The target is phosphoribosylglycinamide formyltransferase 1 from Bilateria, an enzyme of purine biosynthesis; the sequence here may be a single domain of it. The site comprises a strand, its flanking loops and neighbouring helices, and the binder is a 93-residue miniprotein.

Target sequence: MSDELERQQIDLICLAGFMRILSEGFVRRWKGRLINIHPALLPKHKGVHAPRQALEAGDTESGCTVHYVDEGVDTGAIILQQSVPILANDTEETLTERIHRAEHATFPRALRLVANGLVSLGADGKVLWH

Starting binder: MRRRRRRRLRVALVEVEEGGRRRRRLLLATDDGVYVVDAVELDGELFAIARLRNRGTGTKILFIVNLPSPNDEKTVKYYAELLIDIIEDFPLP

Structure prediction before any mutation:
């Protein structure tokens, strides 16, 4: 897969709704060129069903996070986050809908930052702003 | 904002023949038009794949969205709308 993507001259891979585990070799080869959006205020609520986790934890806010992908699950350097409130009568469904609206604002902004070279992943694993 | 006017989204998976090969496409039909992107099914999961380009830098982007089963129509609609928003910012070639 990586060889085909480089043959096609792909510079950046962007993932949404993506719950599959990527191989360590793939992640390492695409380090700094692979971003994901997760429906939580990372580092809180990694993994599956993040809106459900936030409700079960009794949190007063949730949100979404755009981050570089590293070898861990939802552990890579954060590019942008946007918070949303958790309301008293929220269900997993209503909270998820609110988070999704935030994702629509956040992911295009993060993608513009990366694609225009305004941010990058530094050698120390932190996001650099230019 | 124009993006909030996509209340009538319909999603369809179709097969097309390109160069003698059968390929799957995802049609995202909105009030404003129809967007066509690649579709891949892997291990029972559907993925929409868009190859995009940032006009300012020429950066080539592969945007991949997992579209869950048809039974979760709200989630499918949400990720399809996200994909459309991205395509409008980074048009297909």
């Amino acid at each position: 897969m990586s060889d085909e993507l480089e043959r096609q001259q792909i510079d950046l891979i962007c993932l949404a709704g993506f719950m599959r585990i990527l191989s360590e070799g793939f992640v390492r080869r695409w380090k700094g060129r692979l971003i994901n959006i997760h429906p939580a205020l990372l580092p809180k609520h990694k993994g599956v069903h993040a809106p459900r986790q936030a409700l079960e934890a009794g949190d007063t806010e949730s949100g979404c996070t755009v981050h570089y992908v590293d070898e861990g699950v939802d552990t890579g350097a954060i590019i942008l986050q946007q918070s949303v409130p958790i309301l008293a009568n929220d269900t997993e469904e209503t909270l998820t809908e609110r988070i999704h609206r935030a994702e629509h604002a956040t992911f295009p902004r993060a993608l513009r930052l990366v694609a225009n070279g305004l941010v990058s992943l530094g050698a120390d694993g932190k996001v650099l702003w230019h | 904002m124009r993006r909030r006017r996509r209340r009538r989204l319909r999603v369809a998976l179709v097969e097309v023949e390109e160069g003698g090969r059968r390929r799957r496409r995802l049609l995202l039909a909105t009030d404003d038009g129809v967007y066509v992107v690649d579709a891949v099914e892997l291990d029972g999961e559907l993925f929409a794949i868009a190859r995009l380009r940032n006009r300012g830098t020429g950066t080539k982007i592969l945007f991949i969205v997992n579209l869950p089963s048809p039974n979760d129509e709200k989630t499918v609609k949400y990720y399809a709308e996200l994909l459309i928003d991205i395509i409008e910012d980074f048009p297909l070639p």

The binder's fifth strand pairs backbone to backbone with the target strand running from L12 to A16. The binder's helix lies along the target helix bearing H100, H104, F107 and L111. All structures and changes in binding described here are predictions, not measurements.

Each round makes replacements in the baseline, the best design so far, and is compared with it.

## Round 1: positions 60 and 63

What does K60E/F63M do in the binder's fifth strand?

Result: Predicted binding is essentially unchanged, and the baseline stays. E60 gives up lysine's contacts with target Q9 and I10 but keeps the backbone hydrogen bonds to D11 and L12. M63 still meets target C14 and F107, though not A16 or L111. Preserved strand pairing, and new contacts from binder R51 to target Q8 and I10, may offset the losses.

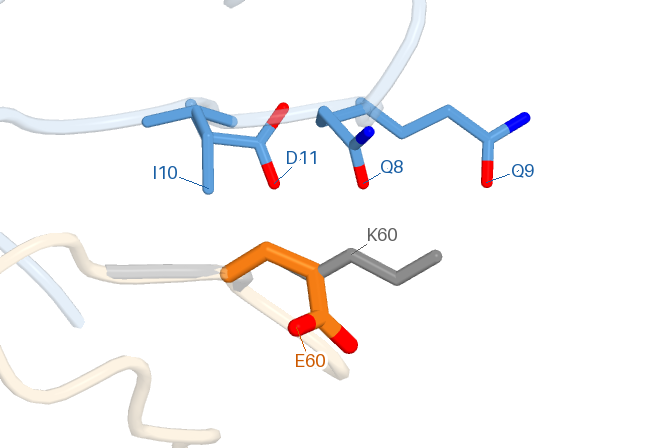
K60E near target Q8, Q9, I10 and D11, with the old side chain gray, the new one orange and target residues blue, as in the other close-ups. The close-ups each come from a single predicted structure, whose polar contacts are dashed; some don't hold up in repeat predictions, and the text doesn't count them.

## Round 2: positions 42 and 63

How does L42F/F63L, in the third and fifth strands, compare?

Result: Predicted affinity is about the same, so neither replacement is kept. F42 rests against target R20 as leucine did. L63 reaches only target C14, but binder I86 now touches F107, perhaps covering for the missing ring.

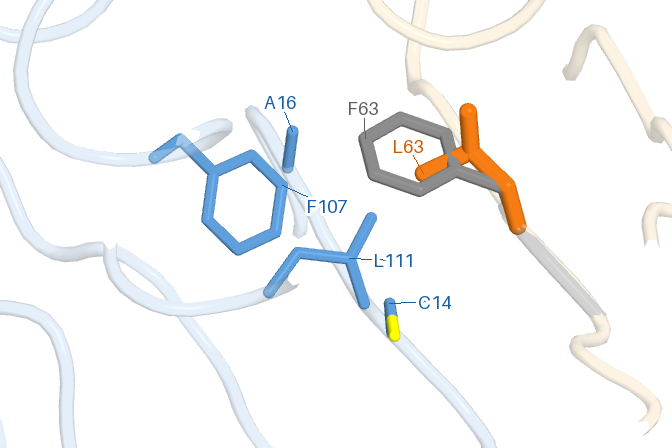
F63L with target C14, A16, F107 and L111.

## Round 3: positions 62 and 75

What follows from L62M/T75S, in the fifth strand and the helix?

Result: Predicted binding holds level, and the baseline stands. Methionine, another flexible hydrophobic residue, reproduces leucine's contacts with target L5 and I10. T75 only grazed target H100, so serine's lack of lasting contact probably costs little.

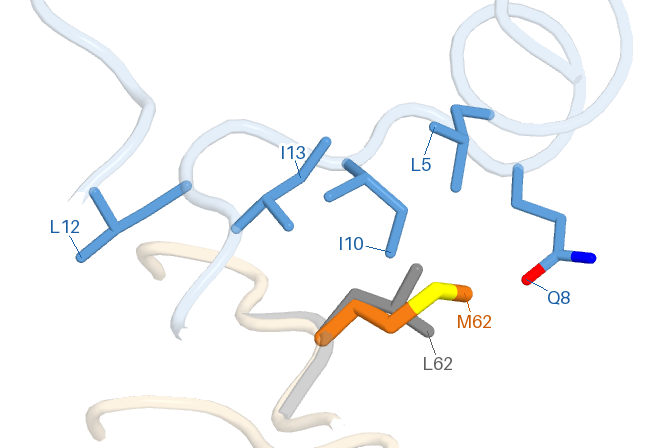
L62M beside target L5, Q8, I10, L12 and I13.

## Round 4: positions 57 and 78

What is the effect of T57L/Y78T, in a loop and the helix?

Result: The design is predicted to bind about as well and is not adopted. L57 stays against target N116 but, lacking a hydroxyl, loses the hydrogen bond to A115's backbone. T78 no longer reaches target E97, yet keeps the H100 contact and the backbone hydrogen bond to H104. The large tyrosine ring appears dispensable.

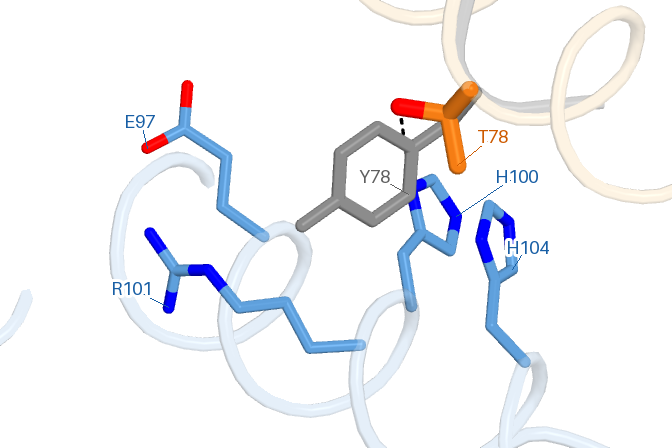
Y78T with target E97, H100, R101 and H104.

## Round 5: positions 78 and 86

How does the binder fare with Y78Q/I86F, both in its helix?

Result: It is predicted to bind worse, and the baseline remains. Q78 trades contact with target E97 for a hydrogen bond to H100. F86 adds target F107 to its neighbours P108 and L111, while binder T57 loses touch with target N116. The contacts offer no clear cause; the bulkier ring may disturb how the helix sits, but neither replacement is tested alone.

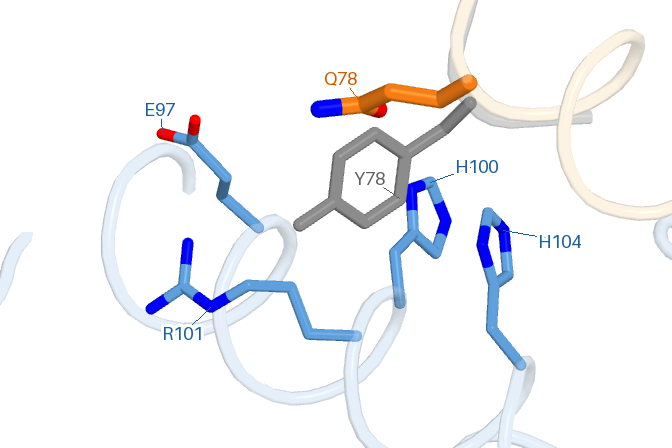
Y78Q facing target E97, H100, R101 and H104.

## Round 6: positions 65 and 78

What happens with V65D/Y78F, in the fifth strand and the helix?

Result: Predicted affinity is far lower, and both replacements are dropped. D65, like valine, only brushes target A16. F78 lies against target H100 and H104 but loses the E97 contact and the backbone hydrogen bond. Binder L42 and T59 also lose their packing with target R20 and A115, respectively. Aspartate is charged and poorly suited to strands, so it may unsettle the sheet, although F78 could share the blame.

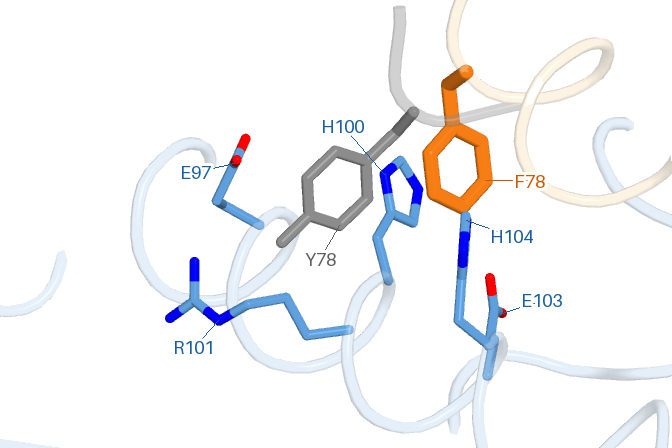
Y78F among target E97, H100, R101, E103 and H104.

## Round 7: positions 63 and 90

Does F63L/F90Y, in the fifth strand and the loop after the helix, alter the prediction?

Result: Predicted binding is much the same, leaving the baseline in place. L63 touches target C14 and F107 but not A16 or L111, and Y90 keeps target L111 while losing R112. Binder I86 shifts from target P108 to F107, and binder N66 gains a hydrogen bond to target G17's backbone. These adjustments may balance the losses.

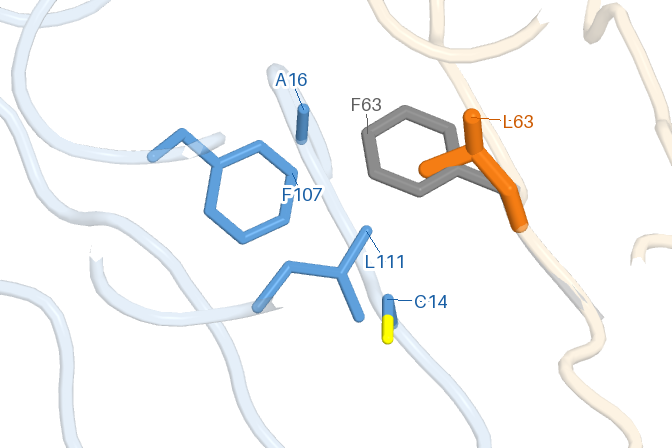
F63L near target C14, A16, F107 and L111.

## Round 8: positions 63 and 78

What comes of F63I/Y78A, which removes aromatic rings from strand and helix?

Result: There is no clear change in predicted affinity, and nothing carries forward. I63 meets only target C14, while binder I86 exchanges target P108 and L111 for F107. Even A78 retains the contact with target H100 and the backbone bond to H104, suggesting that this position needs little bulk.

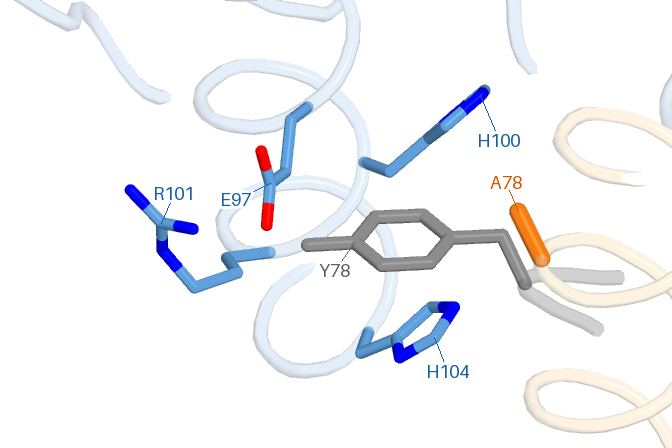
Y78A opposite target E97, H100, R101 and H104.

## Round 9: positions 74 and 78

How does K74H/Y78L in the helix perform?

Result: Predicted binding is effectively unchanged, so the baseline stays. Histidine, shorter than lysine and mostly neutral, loses the salt bridges to target E93 and E97. L78 keeps only the contact with target H100. Those salt bridges may contribute little, as is common where water competes for charges.

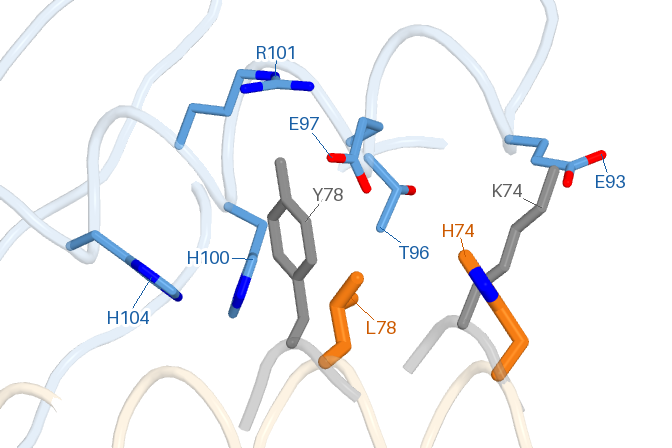
Y78L and K74H with target E93, T96, E97, H100, R101 and H104.

## Round 10: positions 4 and 93

What does R4Y/P93L do at the two ends of the binder chain?

Result: The design is predicted to bind better and becomes the baseline. Neither position makes lasting contact with the target, before or after. Binder N66 gains a hydrogen bond to target G17's backbone, but that also appeared in rounds 7 and 8 without a gain. The contacts therefore leave the improvement unexplained, and neither replacement can be credited alone.

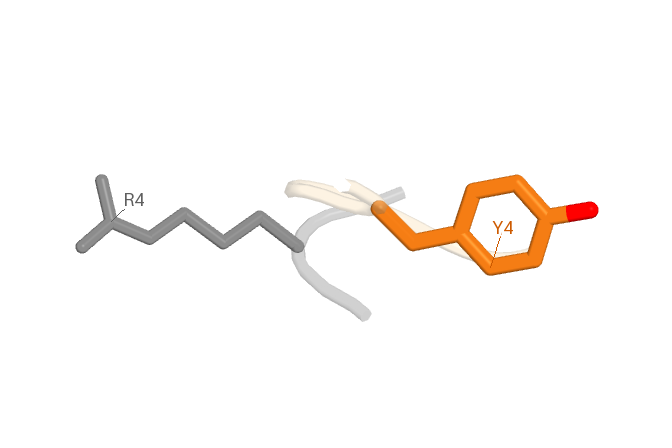
R4Y, with no target residue close enough to be drawn.

## Round 11: positions 62 and 78

With Y4 and L93 in place, what does L62Y/Y78N do in strand and helix?

Result: Predicted affinity is about level with the new baseline, which is retained. Y62 extends to target I13 while keeping L5 and I10. N78 leaves target E97 and forms side-chain hydrogen bonds to H100 and H104. Added contacts evidently do not guarantee a better prediction.

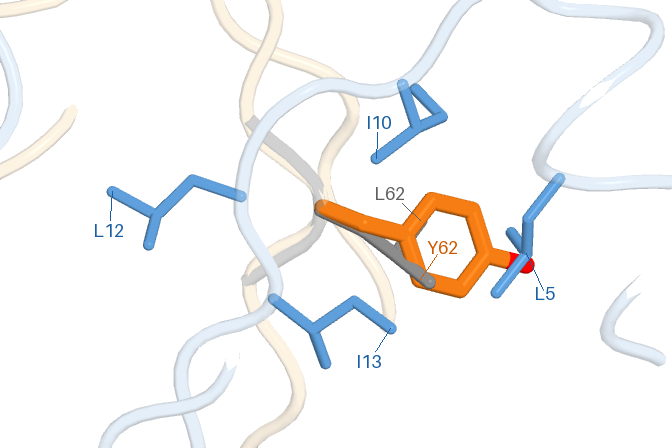
L62Y alongside target L5, I10, L12 and I13.

## Round 12: positions 78 and 84

What is the outcome of Y78S/I84V, both in the helix?

Result: Predicted binding is improved, and both replacements join the baseline. S78 gives up target E97 but hydrogen-bonds to H100 and H104, keeping its backbone bond too. Position 84 has no lasting target contact either way. Binder F63 regains target A16 and L111, contacts absent from the preceding baseline. A small hydroxyl side chain may suit the histidines, but N78 made similar bonds without a gain, so serine's size or V84 could also matter.

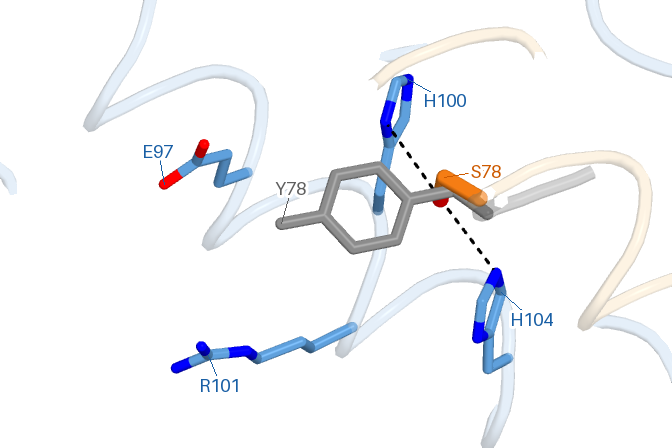
Y78S with target E97, H100, R101 and H104.

## Round 13: positions 60 and 86

How do the conservative replacements K60R/I86L, in strand and helix, fare?

Result: Predicted affinity is lower, and the baseline is kept. R60 preserves the strand pairing but loses the hydrogen bond to target Q9. L86 keeps target P108 but loses L111, as does binder F63. Since E60 lost the Q9 bond without evident cost, looser hydrophobic packing around L86 is the likelier cause.

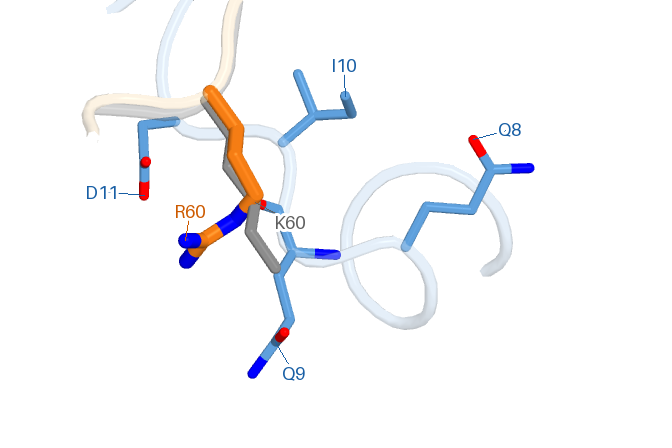
K60R near target Q8, Q9, I10 and D11.

## Round 14: positions 5 and 62

What results from R5F/L62E, in the opening loop and the fifth strand?

Result: The design is predicted to bind much as before and is set aside. R5 hydrogen-bonds to target H104 in the baseline, whereas F5 makes no lasting contact. E62 still lies against target L5 and I10, presumably through its carbon stem, and keeps the backbone bonds to L12 and C14. Position 62 seems to tolerate even a charge.

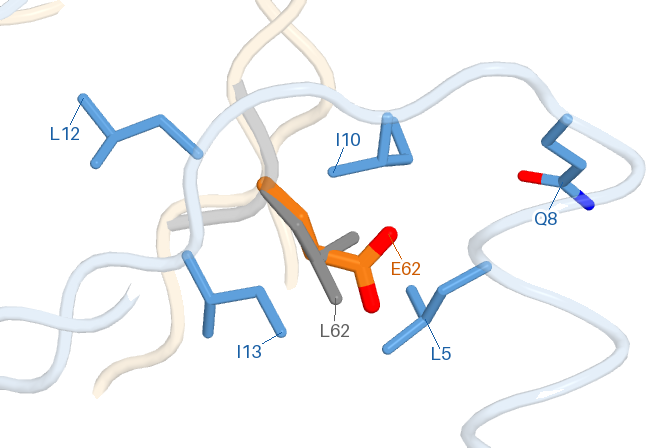
L62E with target L5, Q8, I10, L12 and I13.

## Round 15: positions 42 and 86

What does L42K/I86L do in the third strand and the helix?

Result: Predicted binding is reduced, so neither is retained. K42 only skims target R20, whose positive charge may repel it. L86 and binder F63 again lose target L111. The repetition suggests that isoleucine's branching fits this spot better, though K42 may contribute to the decline.

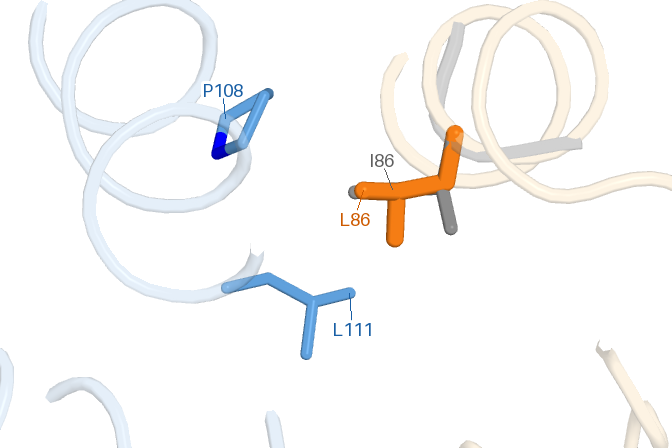
I86L beside target P108 and L111.

## Round 16: positions 62 and 63

How does L62F/F63H in the fifth strand compare?

Result: It is predicted to bind worse, and the baseline holds. F62 adds target I13, as Y62 did without harm. H63 gains a hydrogen bond to target C14's backbone but loses A16 and L111, and binder L82 loses target F107. Smaller nonpolar residues were tolerated at 63, so histidine's polarity in this hydrophobic patch is the more plausible problem.

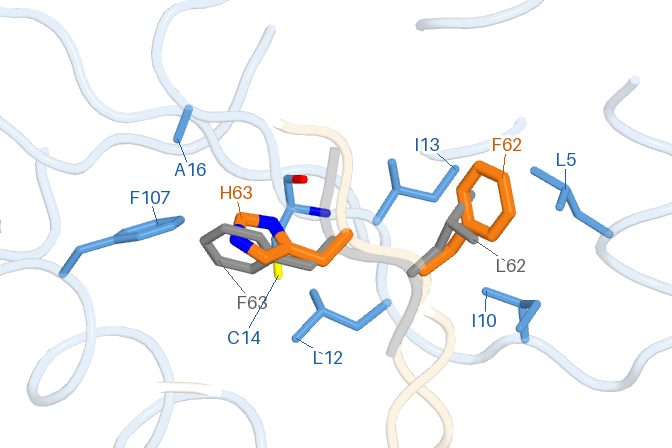
L62F and F63H with target L5, I10, L12, I13, C14, A16 and F107.

## Round 17: positions 45 and 89

What is the effect of E45D/D89L, in the fourth strand and the helix?

Result: Predicted affinity is essentially unchanged, and the baseline stays. The shorter D45 still forms a salt bridge with target R20. L89 exchanges the salt bridge to target R112 for nonpolar contact with P108, apparently an even trade.

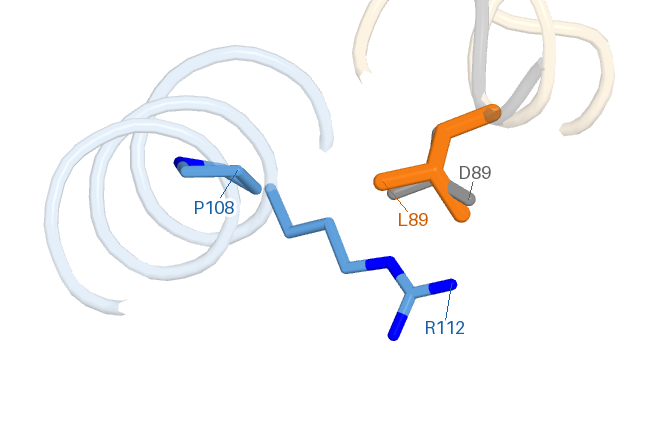
D89L with target P108 and R112.

## The best design

The best design carries R4Y/Y78S/I84V/P93L, from rounds 10 and 12. It is predicted to bind better than the start, and its interface is modelled with confidence.

Final binder: MRRYRRRRLRVALVEVEEGGRRRRRLLLATDDGVYVVDAVELDGELFAIARLRNRGTGTKILFIVNLPSPNDEKTVKSYAELLVDIIEDFPLL

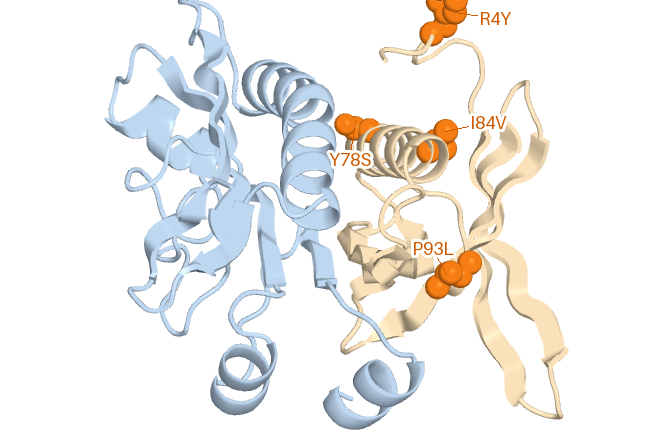
The final complex, with the target pale blue, the binder pale orange and the side chains that differ from the start as orange spheres.

## What the target wants

The predictions favor a binder strand that pairs with target D11 to A16 through the backbones of residues 60, 62, 64 and 66. Side chains at 60 and 62 appear fairly free to vary. Beside this strand, binder I61, F63, L82, I86 and F90 cover the hydrophobic surface around target L12, C14, F107 and L111. Position 63 is best kept nonpolar and 86 kept as isoleucine.

Facing target H100 and H104, binder position 78 accepts many side chains, with serine favored in combination with V84. Around target R20, the favored design has acids at 43 and 45 and nonpolar residues at 42 and 47. The salt bridges from binder K74 and D89 seem replaceable. Y4 and L93 are favored together despite making no lasting target contact.

The predictions argue against V65D/Y78F most strongly, and also against histidine at 63, leucine or phenylalanine at 86, and possibly lysine at 42. Each was tried alongside another replacement, so these individual warnings remain inferences.